User: A glutamate sits on one helix of the target, an acyl-CoA thioesterase from Metabacillus, with greasy side chains a turn away on either side. I want to follow a nanobody against that surface.

The target is: MLHESFVRTRYFESDVYGHINNVSFFIYLEQARVDFFADNNLHKNQEEWSFVVASAHCDYINQAYVNQNLVIRTYIDHIGRKSIKLKHQIMDQASEELIAEGEVVLVHFNFKTQLSEPLDEELVKKLSTYLA

The starting nanobody is: QVQLQESGGGLVQAGGSLRLSCAASGRTSSIVAMAWFRQTPGKEREFVAAITLMQGMTLYADSVKGRLTISRGNAKNTVSLQMNVLKPDDTAVYYCAAFSRDRGDFVAYWGQGTQVTVSS

Model: That glutamate is the target's Glu30, counting sequentially along each chain, with no antibody numbering scheme. Every structure and outcome here is computed, not measured. The starting nanobody has no reliable pose, and it is the current lead until a candidate beats it.

User: Quick sanity check on F106I in CDR3: gain, loss, or wash?

Model: A predicted loss. The swap trades an aromatic ring for a smaller, branched side chain, but neither version docks convincingly, so contacts cannot explain it.

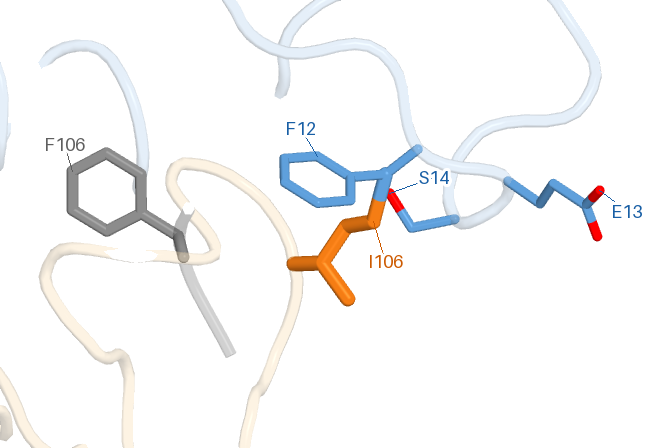
F106I near target Phe12, Glu13 and Ser14, with the old binder laid onto the new pose, the old side chain gray, the new one orange and target residues blue. In every panel, a dashed line is a polar contact in that particular model; the text follows the consensus of the predictions, so the two can differ.

User: Would R101K, G104T and F106G together bind weaker than the current lead, or stronger?

Model: Weaker, the predictions say. CDR3 keeps a positive charge, loses a ring and has a glycine in a new place. There is still no dependable pose to interpret.

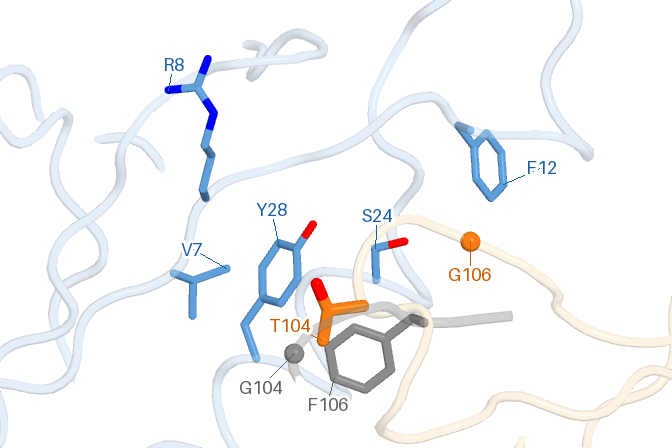
F106G and G104T near target Val7, Phe12 and Tyr28, with the old binder laid onto the new pose.

User: Does combining M54F, Q55M and G104S reduce binding?

Model: No, predicted binding rises sharply, and a credible pose appears. In CDR2, Phe54 rests against target Val34 and Phe37, while Met55 lies among target Glu30, Arg33, Phe37, Val53 and Leu106. Both hydrogen-bond to Glu30 through their backbones, and Ser104 in CDR3 makes a backbone hydrogen bond to target Arg10. Oily side chains plausibly suit this patch while the backbone satisfies the glutamate, though no swap can take sole credit. All three enter the current lead.

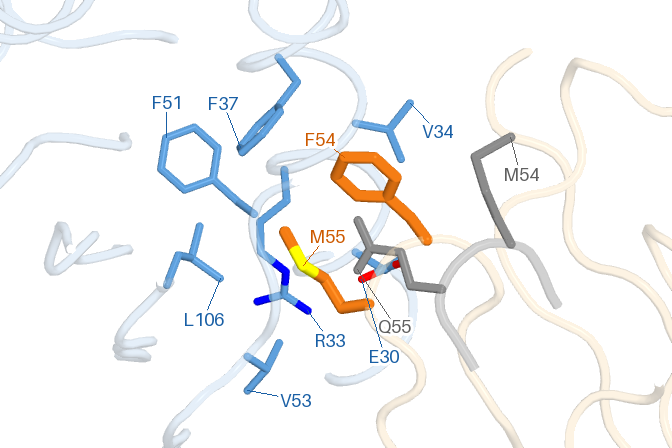
Q55M and M54F with target Glu30, Arg33, Val34, Phe37, Val53 and Leu106.

User: M57E with F106V: gain, loss, or wash?

Model: A large predicted loss, with no trustworthy pose left. Met57 in CDR2 lies against target Phe26, Arg33 and Val53, whereas the binder's Phe106 only grazes the surface. A charge may fit poorly in the methionine's largely nonpolar seat, but the swaps are not separated.

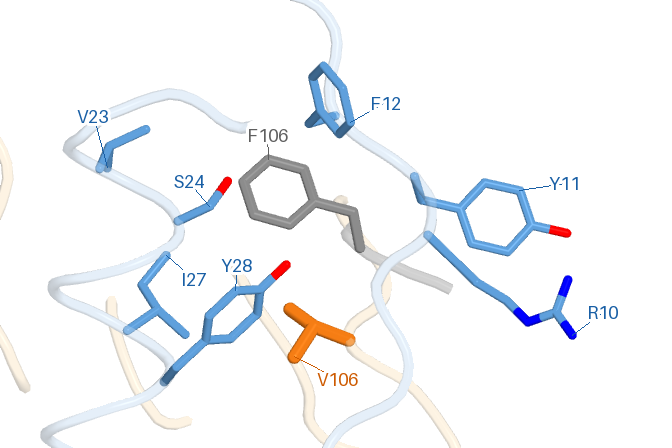
F106V with target Arg10, Phe12, Ser24 and Ile27.

User: Would T52E bind weaker or stronger?

Model: Much weaker, by prediction. Thr52 in CDR2 nestles against target Phe26 and Glu30. With glutamate there, the nanobody docks differently and the new residue meets the target's Val52 instead. A longer side chain bringing like charge to Glu30 is a plausible cause.

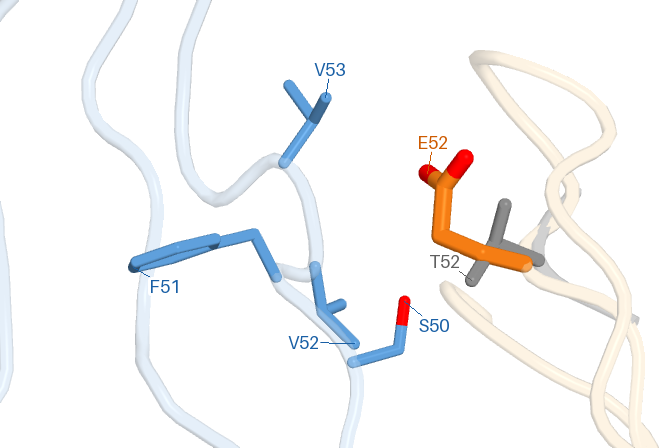
T52E near target Phe51, Val52 and Val53, with the old binder laid onto the new pose.

User: Do A33L, S100T and R101Q reduce binding?

Model: Yes, the predicted drop is large and the pose becomes uncertain. Ala33 in CDR1 and Ser100 in CDR3 only brush target Ile27 and Gln31, respectively. Arg101 touches target Val34 and forms a salt bridge with Asp35, which neutral glutamine cannot keep. That loss or the added bulk could be responsible.

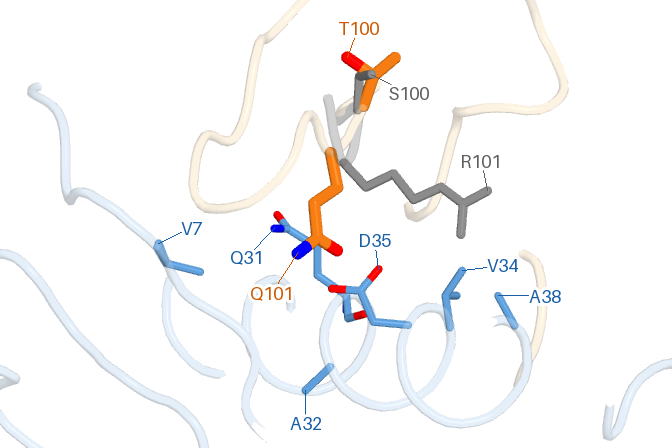
R101Q and S100T near target Gln31, Val34 and Asp35, with the variant laid onto the earlier pose.

User: Quick check on A33F with L53P: gain, loss, or wash?

Model: A heavy predicted loss, without a reliable pose. The binder's Ala33 and Leu53 have only glancing contact with target Ile27 and Glu30, respectively. The ring may not fit, or proline may distort CDR2 just before the residues that hydrogen-bond to Glu30.

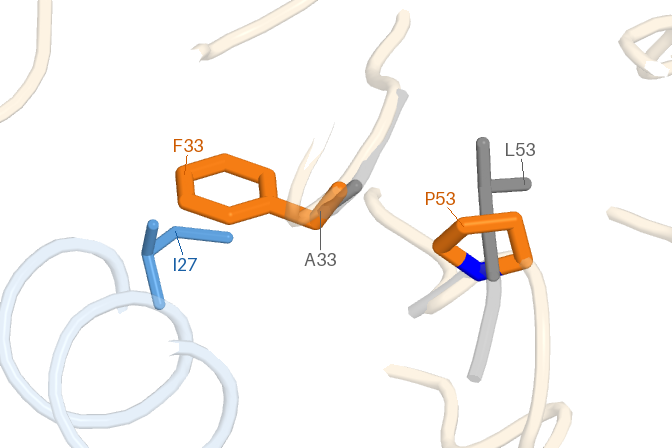
A33F and L53P near target Ile27, with the variant laid onto the earlier pose.

User: Would T52I be weaker than the current lead, or stronger?

Model: Much weaker in the predictions, with no settled pose. Isoleucine keeps threonine's branching but is larger and lacks the hydroxyl. The space by target Phe26 and Glu30 seems to favor something small and polar.

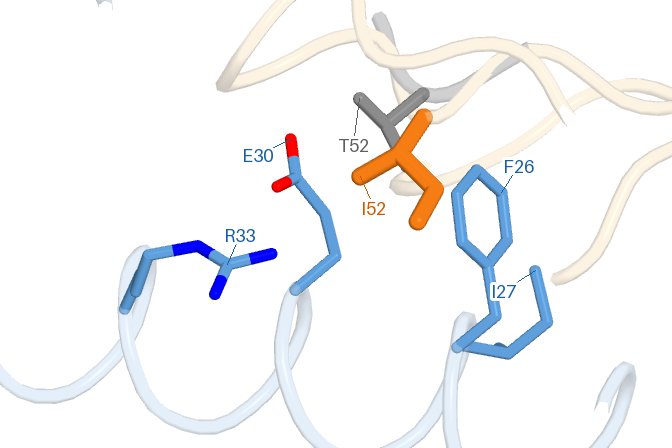
T52I near target Phe26, Ile27 and Glu30, with the variant laid onto the earlier pose.

User: Does V107A reduce binding?

Model: No, it greatly increases predicted binding. Neither valine nor alanine at this CDR3 position touches the target steadily, so the effect looks indirect, perhaps letting the loop settle differently. The binder's Val32 and Phe54 gain packing against target Glu30, and its Arg101 leaves target Val34 and hydrogen-bonds to the backbone of Phe6. Ala107 joins the current lead.

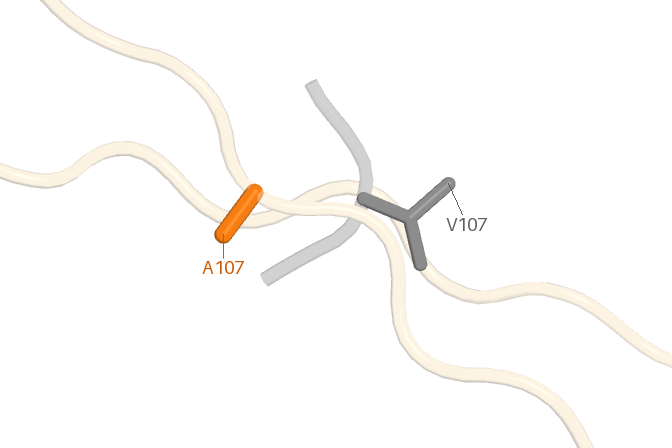
V107A, with no target residue close enough to be drawn.

User: And T52R: gain, loss, or wash?

Model: A large predicted loss, with no convincing pose. In the current lead, Thr52 hydrogen-bonds to target Glu30 as well as packing against it and Phe26. Arginine offers the opposite charge to Glu30, yet fares badly like glutamate and isoleucine. All three are larger than threonine, suggesting that fit matters more than charge.

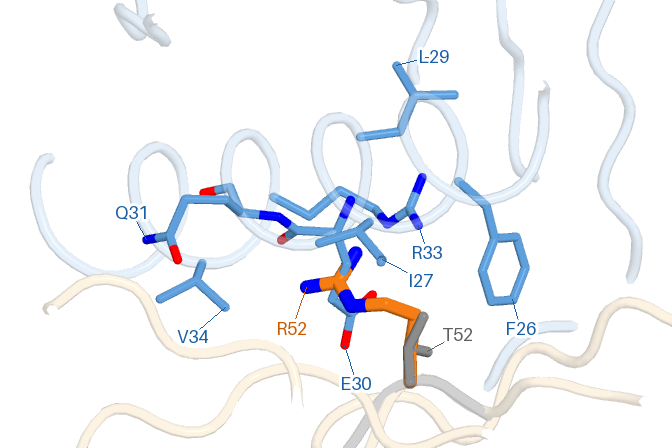
T52R near target Phe26, Glu30 and Arg33, with the variant laid onto the earlier pose.

User: Would T58E with F106W bind weaker or stronger?

Model: Probably neither; they are predicted to be roughly equal. Position 58 in CDR2 skims target Phe26 with either side chain. The binder's Phe106 now lies against target Val7, Ile27, Tyr28 and Gln31, and tryptophan keeps the last three while exchanging Val7 for Phe12. This hollow appears to accept either ring. The current lead stays.

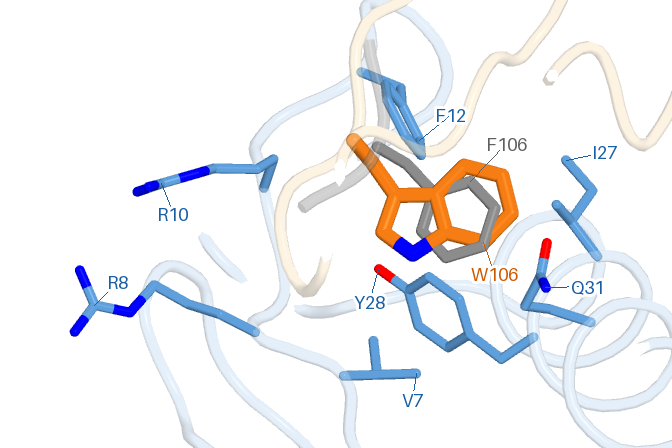
F106W with target Val7, Phe12, Ile27, Tyr28 and Gln31.

User: Do I51F and L59F reduce binding?

Model: Yes, predicted binding falls steeply and no reliable pose remains. In CDR2, Ile51 hardly reaches target Phe26, while Leu59 fits against Val23 and Phe26. Both swaps stay hydrophobic, so the size or shape of either ring is the likelier problem.

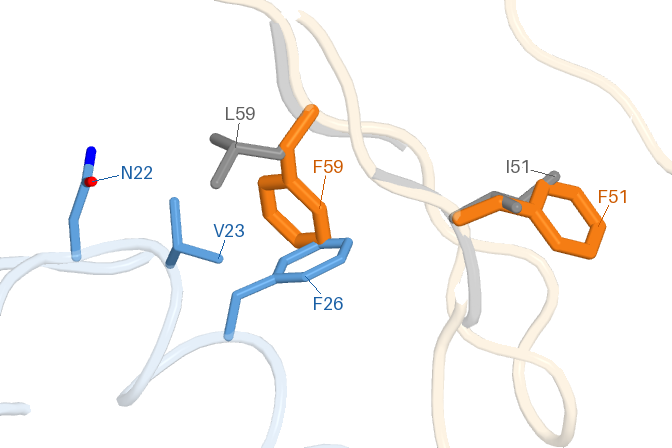
L59F and I51F near target Asn22, Val23 and Phe26, with the variant laid onto the earlier pose.

User: Sanity check on M55P with L59Y: gain, loss, or wash?

Model: A big predicted loss, and the docking is uncertain. Proline has no backbone NH to offer target Glu30 and cannot match Met55's reach toward Phe37, Val53 and Leu106. Tyrosine also puts a ring in Leu59's place against target Val23 and Phe26. Either could be costly.

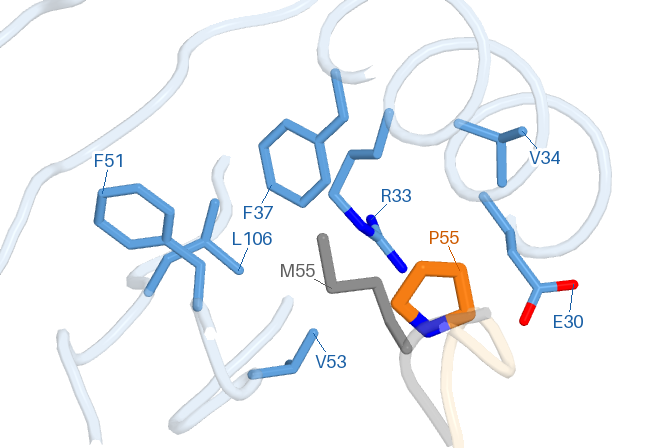
M55P with target Glu30, Phe37, Val53 and Leu106.

User: Would I51T, F54V and T58S bind weaker or stronger?

Model: Far weaker, as modelled. Binder positions 51 and 58 still just graze target Phe26. Phe54 spans target Glu30, Arg33, Val34 and Phe37, but valine keeps only Val34 and loses the backbone bond to Glu30. The binder's Met55 also loses target Arg33, and Arg101 its bond to Phe6. The missing ring is the likeliest cause, though it is not isolated.

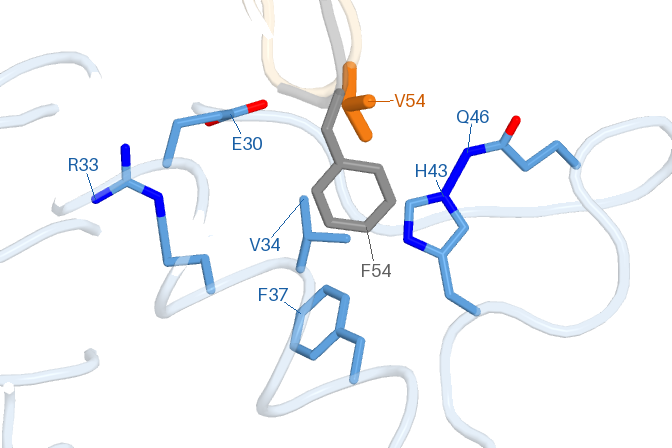
F54V with target Glu30, Arg33, Val34 and Phe37.

User: Does the combination F54L, F99L and D105N reduce binding?

Model: Yes, by a wide predicted margin. Leu54, like valine, holds only target Val34. In CDR3, Leu99 keeps target Ile27 but loses Phe12, and Asn105 replaces a salt bridge to target Arg10 with a hydrogen bond. New contacts form with target Ile27, Gln31 and Phe6, but the binder's Val32 slips off Glu30, and its Ala50 and Thr52 off Phe26. The leucines may cover too little surface.

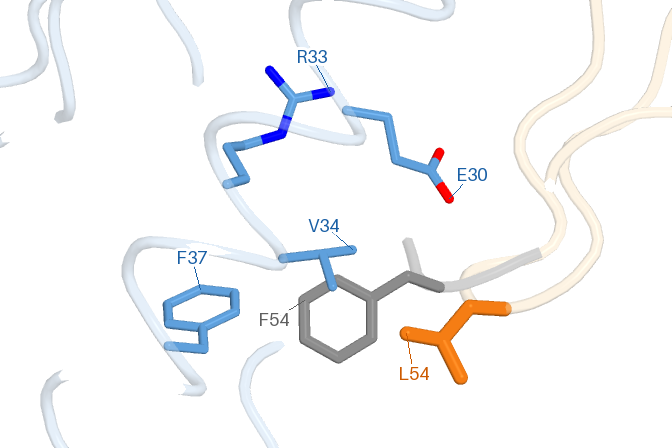
F54L with target Glu30, Arg33, Val34 and Phe37.

User: F54W with R101P: gain, loss, or wash?

Model: A large predicted loss, in a different pose. Trp54 meets target Arg33 and Val53 and lacks the bond to Glu30. Pro101 merely brushes target Ala54, giving up arginine's contacts with Phe6, Gln31 and Asp35. An oversized ring or a stiffened CDR3 could each explain the shift.

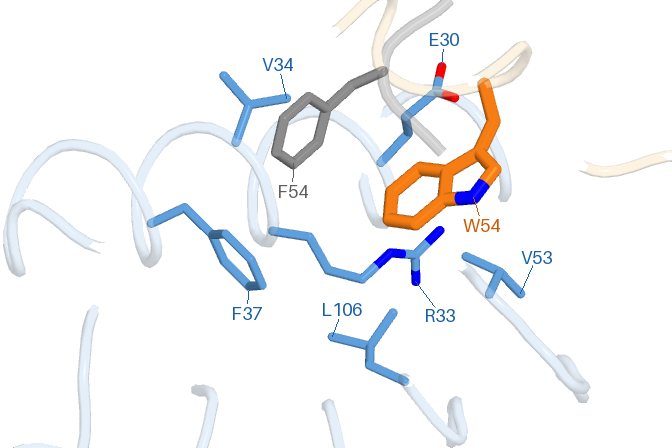
F54W with target Glu30, Arg33, Phe37 and Val53.

User: Would G56S with D105G bind weaker or stronger?

Model: Stronger, the predictions indicate. Gly56 in CDR2 grazes target Glu30, while serine makes no lasting contact, and Met55 loses target Arg33. Gly105 gives up the salt bridge to target Arg10, but the binder's Asp102 takes it over. Glycine's flexibility may allow that handover, although the contacts do not clearly explain the gain. Both swaps enter the current lead.

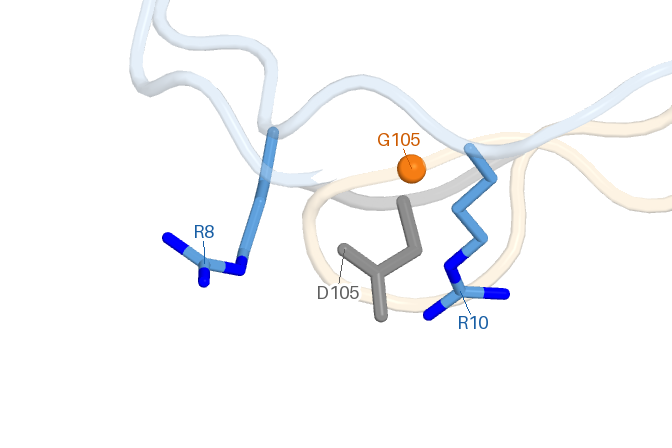
D105G with target Arg8 and Arg10.

User: Do R101S and F106V reduce binding?

Model: Yes, predicted binding falls. Ser101 hydrogen-bonds to target Gln31 but loses the bond to Phe6's backbone. Val106 keeps target Phe12, Ile27 and Tyr28 but loses Val7 and Gln31. The binder's Arg45 and Asp102 lose their salt bridges to target Glu13 and Arg10, and its Val32 leaves Glu30. The shorter side chains probably anchor CDR3 less well.

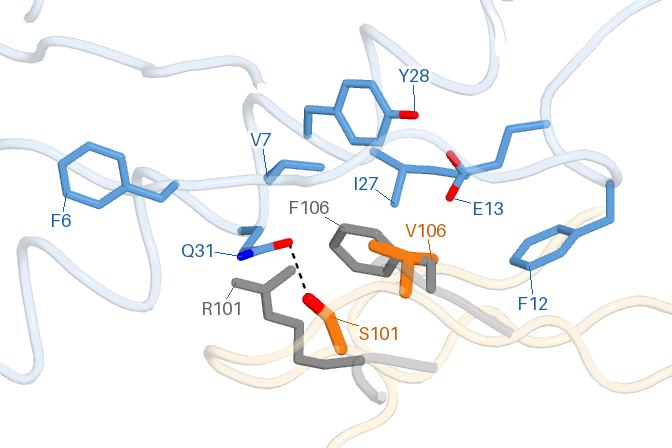
F106V and R101S with target Phe6, Val7, Phe12, Ile27, Tyr28 and Gln31.

User: Which design comes out best overall?

Model: The one carrying M54F, Q55M, G56S, G104S, D105G and V107A. It is predicted to bind far better than the start, with a confidently modelled interface.

Its sequence is: QVQLQESGGGLVQAGGSLRLSCAASGRTSSIVAMAWFRQTPGKEREFVAAITLFMSMTLYADSVKGRLTISRGNAKNTVSLQMNVLKPDDTAVYYCAAFSRDRSGFAAYWGQGTQVTVSS

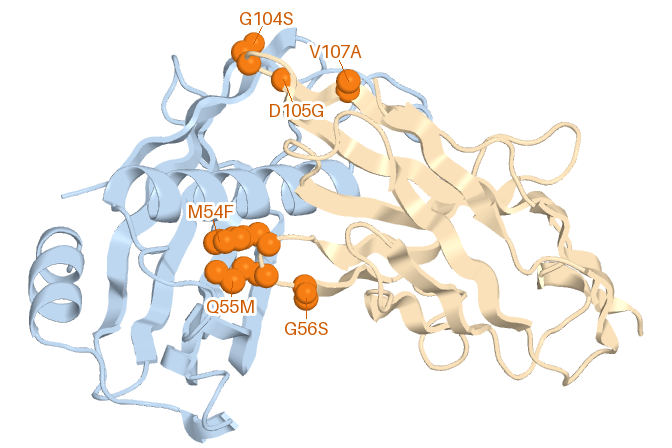
The final complex, with the target pale blue, the binder pale orange and side chains that differ from the start as orange spheres.

User: What does this target want from a binder?

Model: The predictions favor a CDR2 that hydrogen-bonds to target Glu30 through a small, polar Thr52 and the backbones of Phe54 and Met55. Around those bonds they favor hydrophobic cover: the binder's Phe54 on target Val34 and Phe37, Met55 reaching Val53 and Leu106, and Met57 and Leu59 on Phe26.

In CDR3, they favor rings against target Phe12 and Ile27, with phenylalanine at 99 and phenylalanine or tryptophan at 106, plus a small alanine at 107. Polar links complete the interface: the binder's Arg101 to the backbone of target Phe6, Asp102 to Arg10, Ser104's backbone to that of Arg8, and framework Arg45 to Glu13.

The clearest thing to avoid is a larger residue at binder position 52. On evidence mostly from combined swaps, the predictions also disfavor replacing Phe54 or Arg101, shrinking Phe106, adding bulk at 33 or 59, and putting a charge at 57 or proline in CDR2.